# Minibinder mutations against a plant BAG domain

A methionine lay at the center of the helical site on this target, a BAG domain-containing protein from flowering plants (Mesangiospermae). Nonpolar side chains surrounded it, with charged ones around the rim. The binder was a 92-residue helical minibinder. All structures were modeled, so every effect on binding described here is a prediction, not a measurement.

Target sequence: MRKNSRIQSAHRAISSVTMEVDKLAEQVSAIEKSISSGIKVPEVQITTLIEMLMRQALKLDSISAEGDATSLKNLQGKRVQKCVETLDVLKISNAKVKPVIVTTKWETFDPPRALAQWEIFD

Starting binder sequence: MLEELAERLERLIRELESSRGMSSEEKLRLIIRIASLFQEYLREAEREGISADSEEVRKLRWKIRFSFYKPARRNGDFSEEQIREIAKILLQ

Co-folded model of the target and the binder:
């Protein structure tokens, strides 16, 4: 009776993908939060995450699922697609984030020197 | 014209999907053409004020990605370097 073994294998494969997608989705969320807070992320971080998500999409496509495993497979496929689409949008937003300027100067928060310059001007 | 670019992309994607007899080199060349044309499509969409997040752009992008990654990752048709190079084009 090998049918139950194949069903178990499909469920294990989908579960493995689900666990990895959960992990990757957390990273998508973290990038989204960083960019919305005005913090630029390395573009390679976004593109690497897209690549990792696409690998999970292919794993799902290769799984022959029956019964309730079909709905689980379809759910994870839609999650992966949504994550990739979110990253596409974030890549555009990230490109518009300016590098943190504070690395240059604390120009208004150095009272002794800033005060002298301000007073001299007028 | 954006509509003309989309029609050309759909034709090339269908050609890739029916590529059973194609060599890995022929597939790679077709994928590079698709990726390059999609970048032109994105530039034209931006000029016309069409959001990259619109449903039509999202559907086309997903179709292109899957048509690339299936031969690349499932079939092993391309080297890791080739995959990275094409992914860069697709993700610009």
């Amino acid at each position: 009776m090998r049918k139950n073994s194949r069903i178990q294998s499909a469920h294990r494969a989908i579960s493995s993908v689900t666990m990895e997608v959960d992990k990757l989705a957390e990273q998508v969320s973290a990038i989204e939060k960083s960019i919305s807070s005005g913090i630029k992320v390395p573009e390679v971080q976004i593109t690497t995450l897209i690549e990792m998500l696409m690998r999970q999409a292919l794993k799902l496509d290769s799984i022959s699922a029956e019964g309730d495993a079909t709905s689980l497979k379809n759910l994870q496929g839609k999650r992966v697609q949504k994550c990739v689409e979110t990253l596409d949008v974030l890549k555009i937003s990230n490109a518009k984030v300016k590098p943190v300027i504070v690395t240059t100067k604390w120009e208004t928060f150095d009272p002794p020197r800033a005060l002298a310059q301000w007073e001299i001007f007028d | 014209m954006l509509e003309e670019l989309a029609e050309r992309l759909e034709r090339l994607i269908r050609e890739l999907e029916s590529s059973r007899g194609m060599s890995s080199e022929e597939k790679l060349r077709l994928i590079i053409r698709i990726a390059s044309l999609f970048q032109e499509y994105l530039r034209e969409a931006e000029r016309e004020g069409i959001s990259a997040d619109s449903e039509e752009v999202r559907k086309l992008r997903w179709k292109i990605r899957f048509s690339f990654y299936k031969p690349a990752r499932r079939n092993g048709d391309f080297s890791e370097e080739q995959i990275r190079e094409i992914a860069k084009i697709l993700l610009q």

In the starting model, the binder's helix 3 laid W62, R65, F66 and Y69 across the patch around target M54. Binder R58, R61, R65, R73 and R74 formed salt bridges with the target's acidic residues, and L91 on helix 4 reached target T47 and K91. All mutations below were in the binder, and each design was built on and compared with the best one so far, called the working design.

## F66V

When F66V was introduced into the starting binder, predicted binding was essentially unchanged. The phenylalanine had rested against target A57, L58 and D61, whereas the shorter valine made no consistent contact. The ring's contacts therefore seemed dispensable here, and F66 was retained.

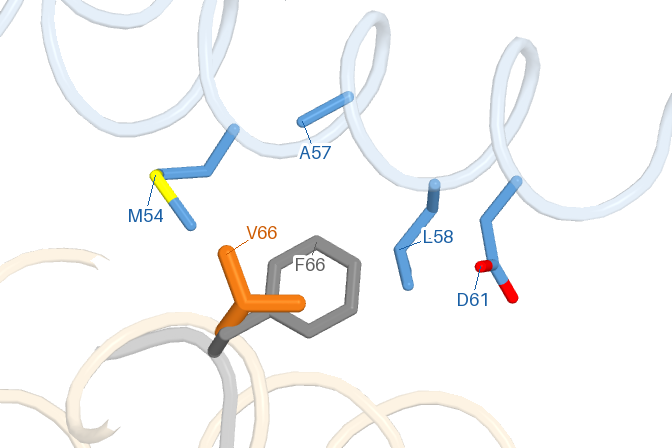
F66V beside target M54, A57, L58 and D61, with the old side chain gray, the new one orange and target residues blue. Each close-up shows one of several predicted models, with close polar atoms joined by dashes; the text counts only contacts that most of the models share.

## Y69V

The predicted effect of Y69V on binding was a reduction. Tyrosine had hydrogen-bonded to target E51 and lain against E51, M54 and L58. Valine kept the M54 and L58 contacts but lost E51, as did the salt bridge from binder R73. The position probably needed tyrosine's reach as well as a nonpolar surface.

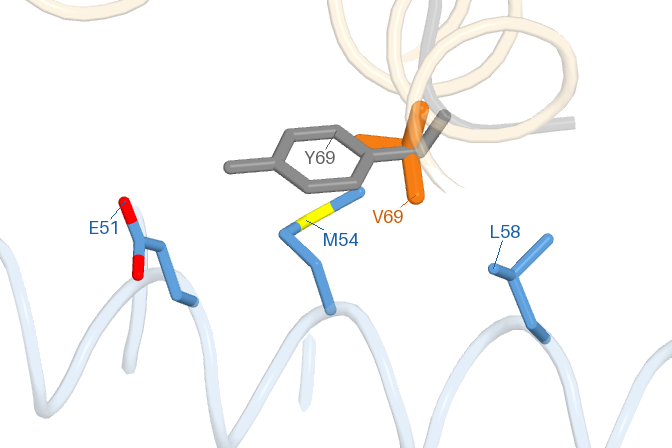
Y69V with target E51, M54 and L58.

## R65F

R65F greatly weakened predicted binding. Arginine had run its aliphatic stem along target M54 and V84 and ended in a salt bridge with D88. The phenylalanine design could not be placed reliably on the target. A rigid ring may have fitted poorly where a flexible chain had passed from nonpolar to charged surface.

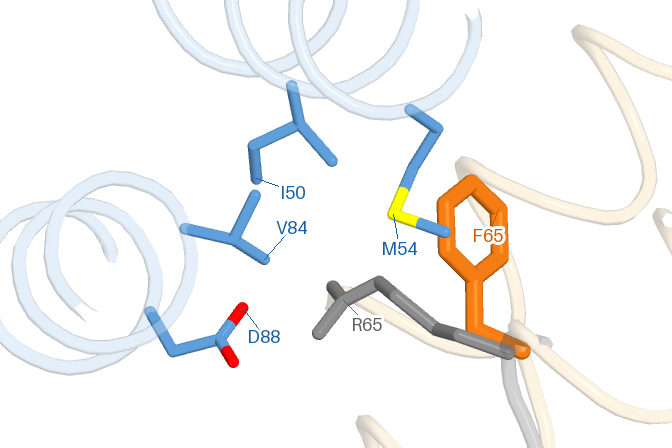
R65F laid onto the earlier design's pose, with target I50, M54, V84 and D88.

## D53A

With D53A in the starting binder, predicted binding improved. The aspartate, in a loop, had only grazed target V89, while alanine settled against it. A methyl group plausibly suited this nonpolar neighbor better than a carboxylate, which prefers water. This became the working design.

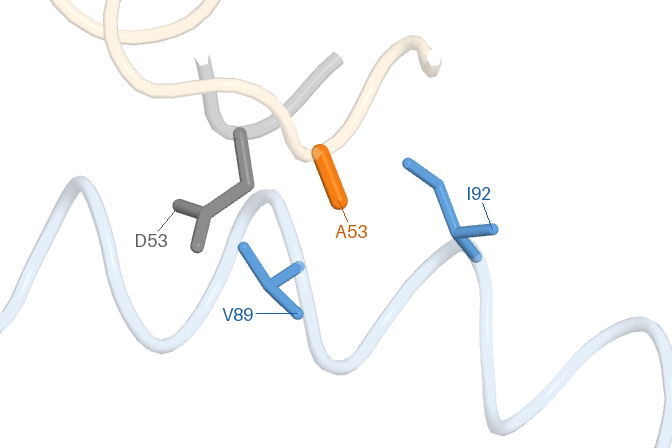
D53A with target V89 and I92.

## R65E

Judged against the working design, the predicted effect of R65E was an improvement. Arginine had touched target I50, M54 and V84 and paired with D88. Glutamate kept only the M54 contact and put a negative charge near D88, while binder L91 gained contact with target T47. These mostly unfavorable changes did not explain the gain. R65E was carried forward alongside D53A.

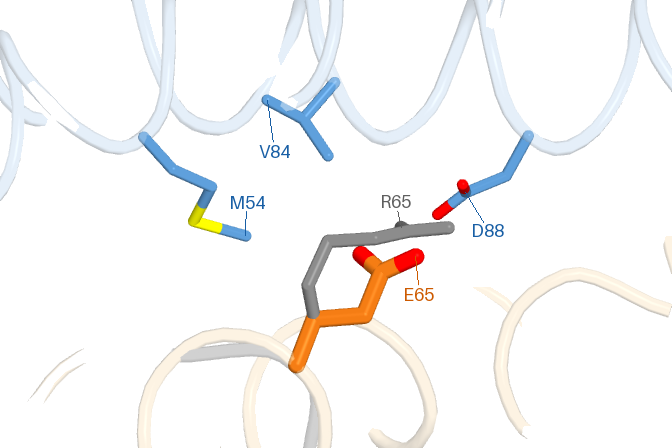
R65E with target M54, V84 and D88, the old binder laid onto the new pose.

## E25R + F66Y + L91I

E25R + F66Y + L91I weakened predicted binding. Position 25 stayed off the interface. Y66 touched target M54 and A57, giving up phenylalanine's contacts with L58 and D61. I91 met target I120 in place of T47, I50 and K91, and lost the backbone hydrogen bond to K91. Binder Y69 gained a hydrogen bond to target E51, but E65 left M54. No single mutation could be blamed, and none was kept.

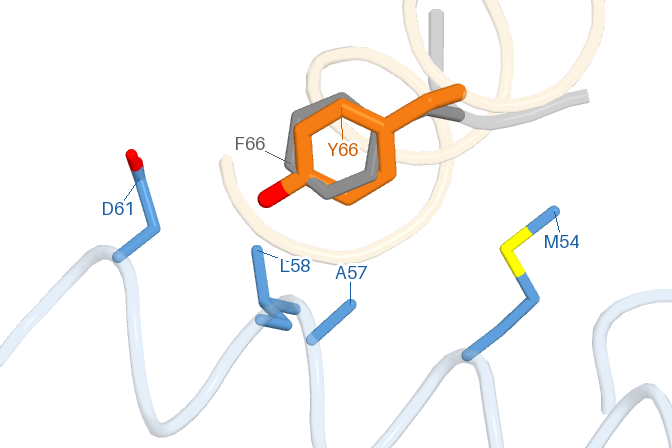
F66Y with target M54, A57, L58 and D61.

## R58G + R73A + Q82K

When R58G + R73A + Q82K went into the working design, predicted binding weakened. Glycine gave up the salt bridge to target E85 and the contact with V89. A73 touched target L58 but could not pair with E51, and position 82 remained out of contact. Binder E80 and R84 formed new bridges to target R55 and E51, while L91 lost T47 and its hydrogen bond to K91. The new pairs apparently did not make up for the losses.

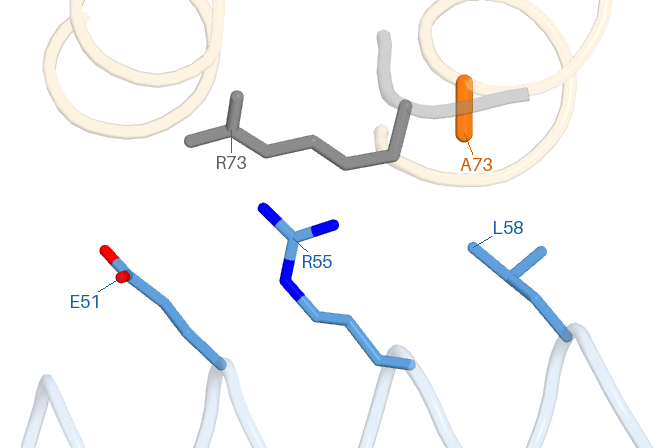
R73A with target E51, R55 and L58.

## L91D

The predicted effect of L91D on binding was a large reduction. Leucine had nestled against target T47, I50 and K91, with a backbone hydrogen bond to K91. The aspartate design yielded no trustworthy complex. Trading nonpolar contacts for another acid near target D88 may have been costly in a binder that already carried E65.

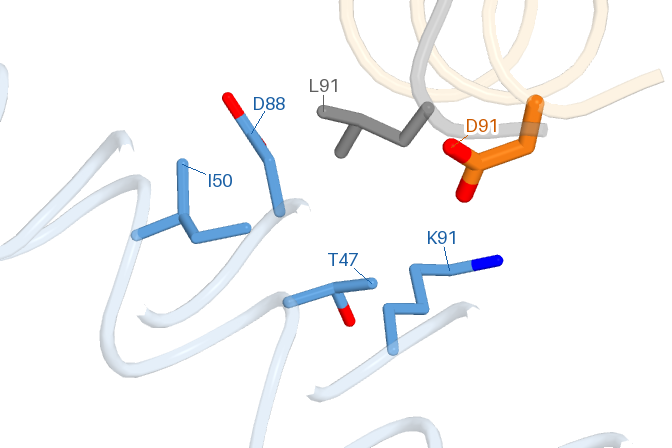
L91D laid onto the earlier design's pose, with target T47, I50, D88 and K91.

## E81R

E81R weakened predicted binding. Neither side chain at this helix 4 position made lasting contact with the target, so the contacts offered no explanation for the cost of reversing its charge.

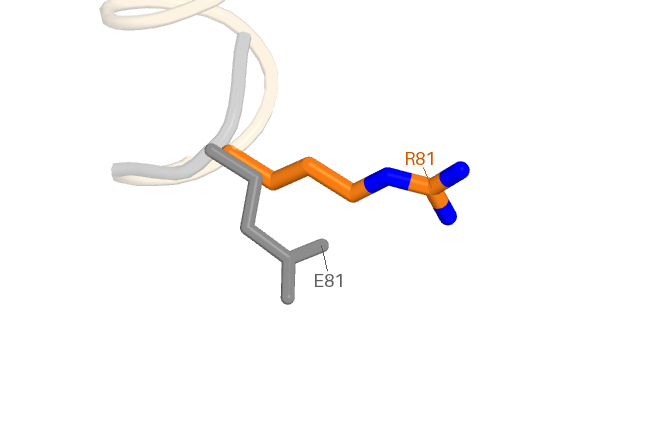
E81R, with no target residue close enough to be drawn.

## Y69R

Once Y69R was introduced, predicted binding fell sharply. Tyrosine had lain against target E51 and M54. Arginine might in principle have paired with E51, but the model found no dependable binding mode. Together with Y69V, this suggested a preference for a broad aromatic side chain here.

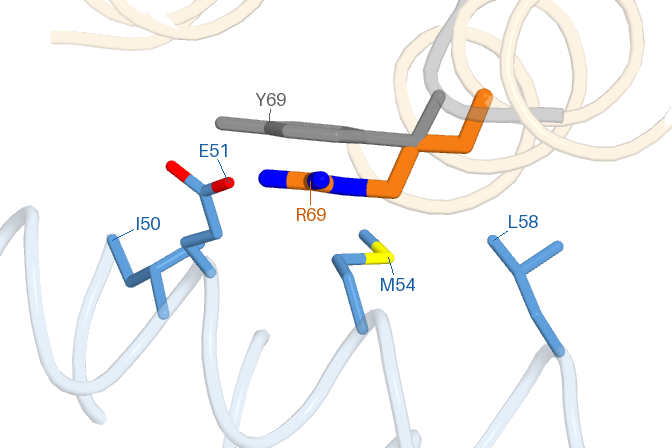
Y69R laid onto the earlier design's pose, with target I50, E51, M54 and L58.

## W62F + E65R + L91D

The predicted effect of W62F + E65R + L91D was a large improvement. F62 kept tryptophan's contacts with target M54, Q81 and V84, though not its hydrogen bond to Q81. The restored R65 lay along I50 and M54 and replaced the like-charge approach to D88 with a salt bridge. D91 touched T47 and kept the backbone hydrogen bond to target K91. Binder R61 also paired with D88, although A53 and R58 lost contact with V89.

Both E65R and L91D ran against the earlier single-mutation results, so their effects appeared to depend on context. Arginines at target D88 may have made a nearby aspartate tolerable, but no mutation could be credited alone. All three entered the working design.

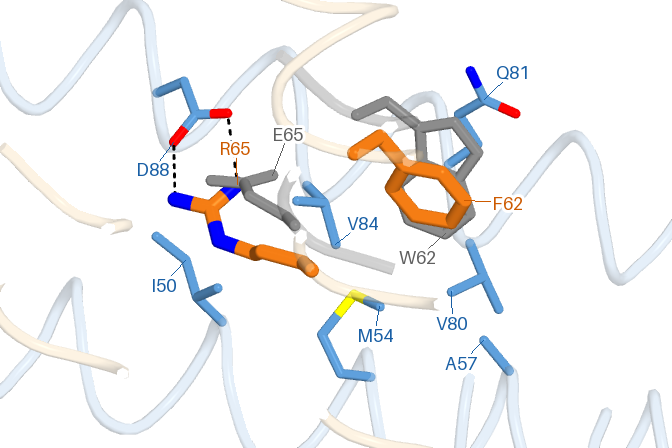
W62F and E65R with target I50, M54, A57, V80, Q81, V84 and D88.

## F66W

F66W weakened predicted binding. Tryptophan touched the same target residues as phenylalanine: M54, A57, L58 and D61. However, binder R61 lost its salt bridge to D88, K70 left target L58, and R73 left R55. The larger ring may have unsettled its neighbors without reaching any new partner.

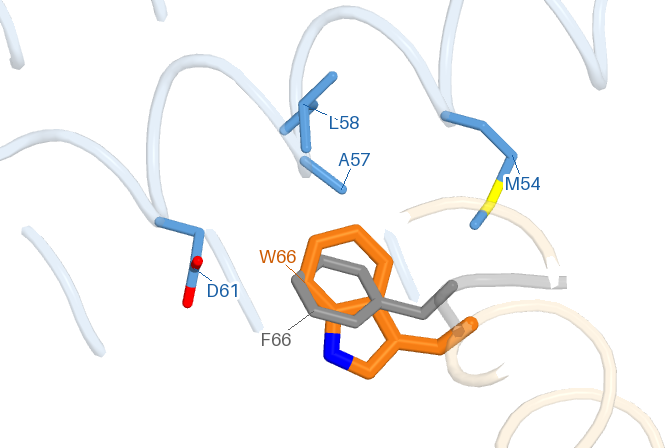
F66W with target M54, A57, L58 and D61.

## R61L

When R61L was introduced, predicted binding was greatly weakened. Leucine touched target D88 but could not replace arginine's salt bridge, and the binder moved on the target. Its R58 switched from E85 to D88, while Y69 and R73 lost their hold on E51. The R61 bridge had probably helped keep helix 3 in register.

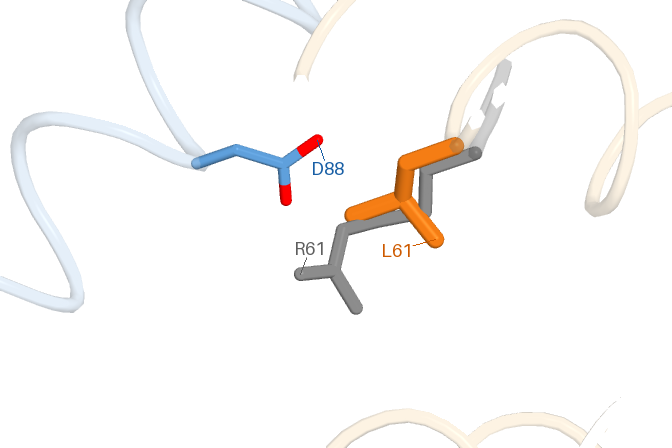
R61L with target D88.

## R61Y + F66T + K70H

The predicted effect of R61Y + F66T + K70H was a large reduction, with no credible bound arrangement. The mutations replaced R61, which had paired with target D88, the F66 ring beside M54, and K70, which had touched target L58 and paired with D61. Given R61L, the missing charge at 61 was a plausible contributor, though it was not isolated.

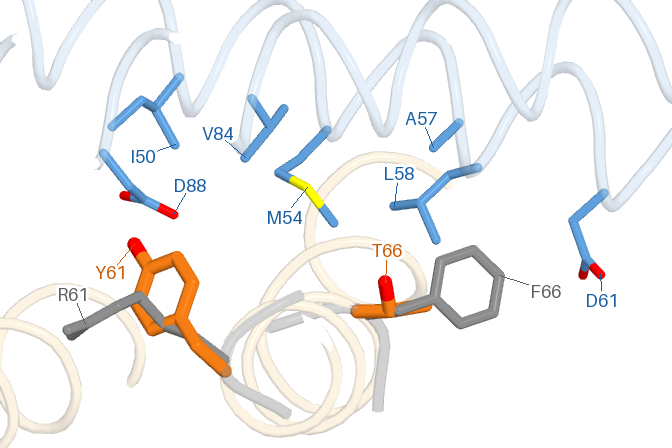
F66T and R61Y laid onto the earlier design's pose, with target I50, M54, A57, L58, D61, V84 and D88.

## F62L

F62L greatly weakened predicted binding. Phenylalanine had spanned target M54, Q81 and V84, whereas leucine reached only V84. The binder shifted, its R61 lost the D88 bridge, and F66 pulled away from target L58 and D61. Hydrophobicity alone seemed insufficient, and a flat ring was probably needed to cover this patch.

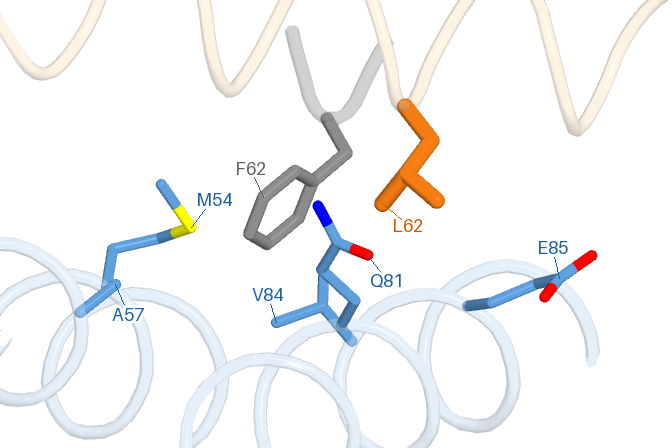
F62L with target M54, A57, Q81, V84 and E85.

## F66I

With F66I in the working design, predicted binding stayed about the same. Isoleucine kept the contact with target M54 and gave up A57, L58 and D61. As with valine, a smaller nonpolar side chain was tolerated. The working design kept F66.

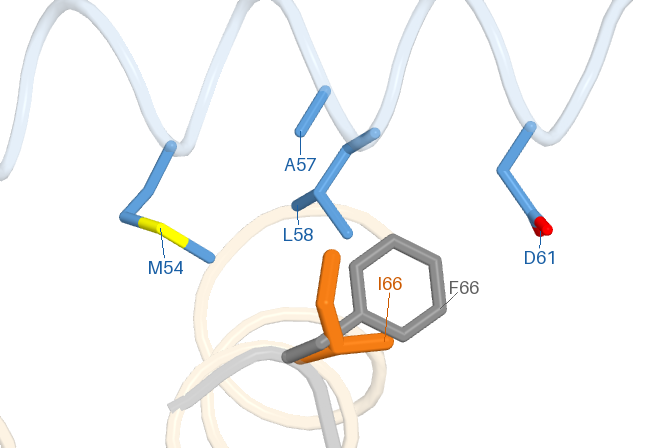
F66I with target M54, A57, L58 and D61.

## K59R + R65E + D91T

The predicted effect of K59R + R65E + D91T was a large reduction, and the binder's placement became uncertain. K59 had only skimmed target Q81 and E85, R65 had paired with D88, and D91 had met T47 and K91. Losing the R65 bridge may have mattered in this background, but R65E had earlier been favorable alone, so the cause remained open.

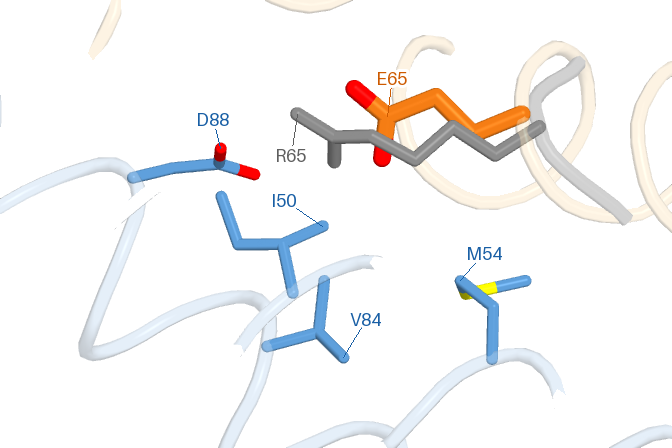
R65E laid onto the earlier design's pose, with target I50, M54, V84 and D88.

## A53D + F62Y + K70F

A53D + F62Y + K70F greatly weakened predicted binding. D53 put a carboxylate against target V89, and Y62 kept phenylalanine's contacts while adding a hydroxyl to a largely nonpolar patch. F70 lost the salt bridge to target D61 and hardly reached L58. Binder Y69 also left E51, and D91 left T47 and sat near the like-charged D88. Any of the three mutations could have contributed.

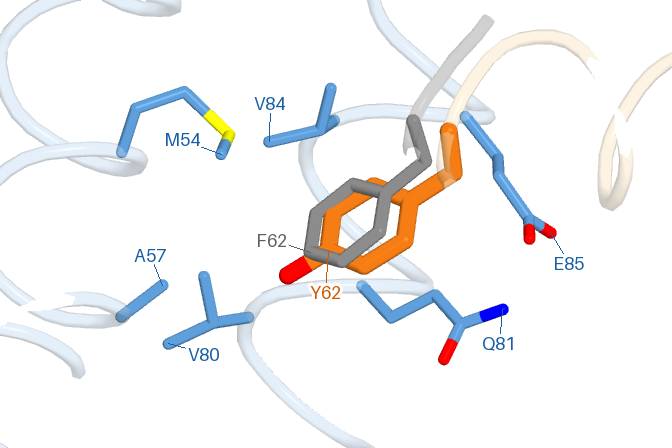
F62Y with target M54, A57, V80, Q81, V84 and E85.

## A52V + R58V + K70A

When A52V + R58V + K70A was introduced, predicted binding dropped steeply. V52 made closer contact with target I92, but V58 touched E85 without a salt bridge, and A70 lost the bridge to target D61. Binder R61 also lost its pairing with D88. The added nonpolar contact apparently could not offset the lost charge pairs.

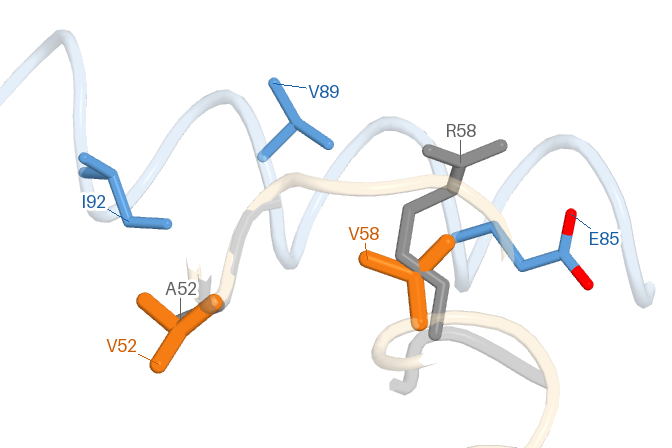
R58V and A52V with target E85, V89 and I92.

## The final design

The best design overall was the one produced by W62F + E65R + L91D. With position 65 back at arginine, it differed from the start by D53A + W62F + L91D. Its predicted binding was far better than the starting binder's, and its interface was modeled with confidence.

Final binder sequence: MLEELAERLERLIRELESSRGMSSEEKLRLIIRIASLFQEYLREAEREGISAASEEVRKLRFKIRFSFYKPARRNGDFSEEQIREIAKILDQ

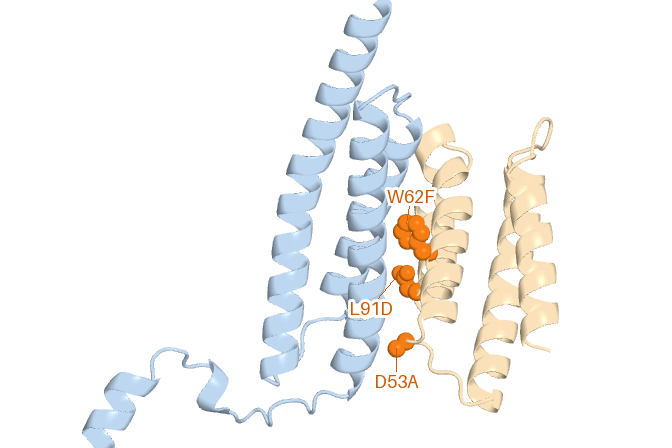
The final complex, with the target pale blue, the binder pale orange and side chains that differ from the start as orange spheres.

## What this target wanted from a binder

The predictions favored aromatic side chains on either side of target M54: phenylalanine at binder position 62, reaching Q81 and V84, and tyrosine at 69, reaching E51. Position 66 was more forgiving, accepting phenylalanine, isoleucine or valine, though tryptophan was disfavored. In the loop, alanine at 53 was preferred to aspartate beside target V89.

Around this core, the predictions favored long basic side chains facing the target's acids. The clearest case was binder R61 at D88. Support for R58 at E85, K70 at target D61 and R73 at E51 came only from combined mutations, and R74, also paired with D61, was never varied. Positions 65 and 91 depended on context: R65 and D91 did well together with F62, whereas D91 did badly alongside W62 and E65.

The changes to avoid, by these predictions, were replacing the rings at 62 or 69 with non-aromatic side chains, putting phenylalanine at 65, and exchanging the rim's salt bridges for nonpolar contacts.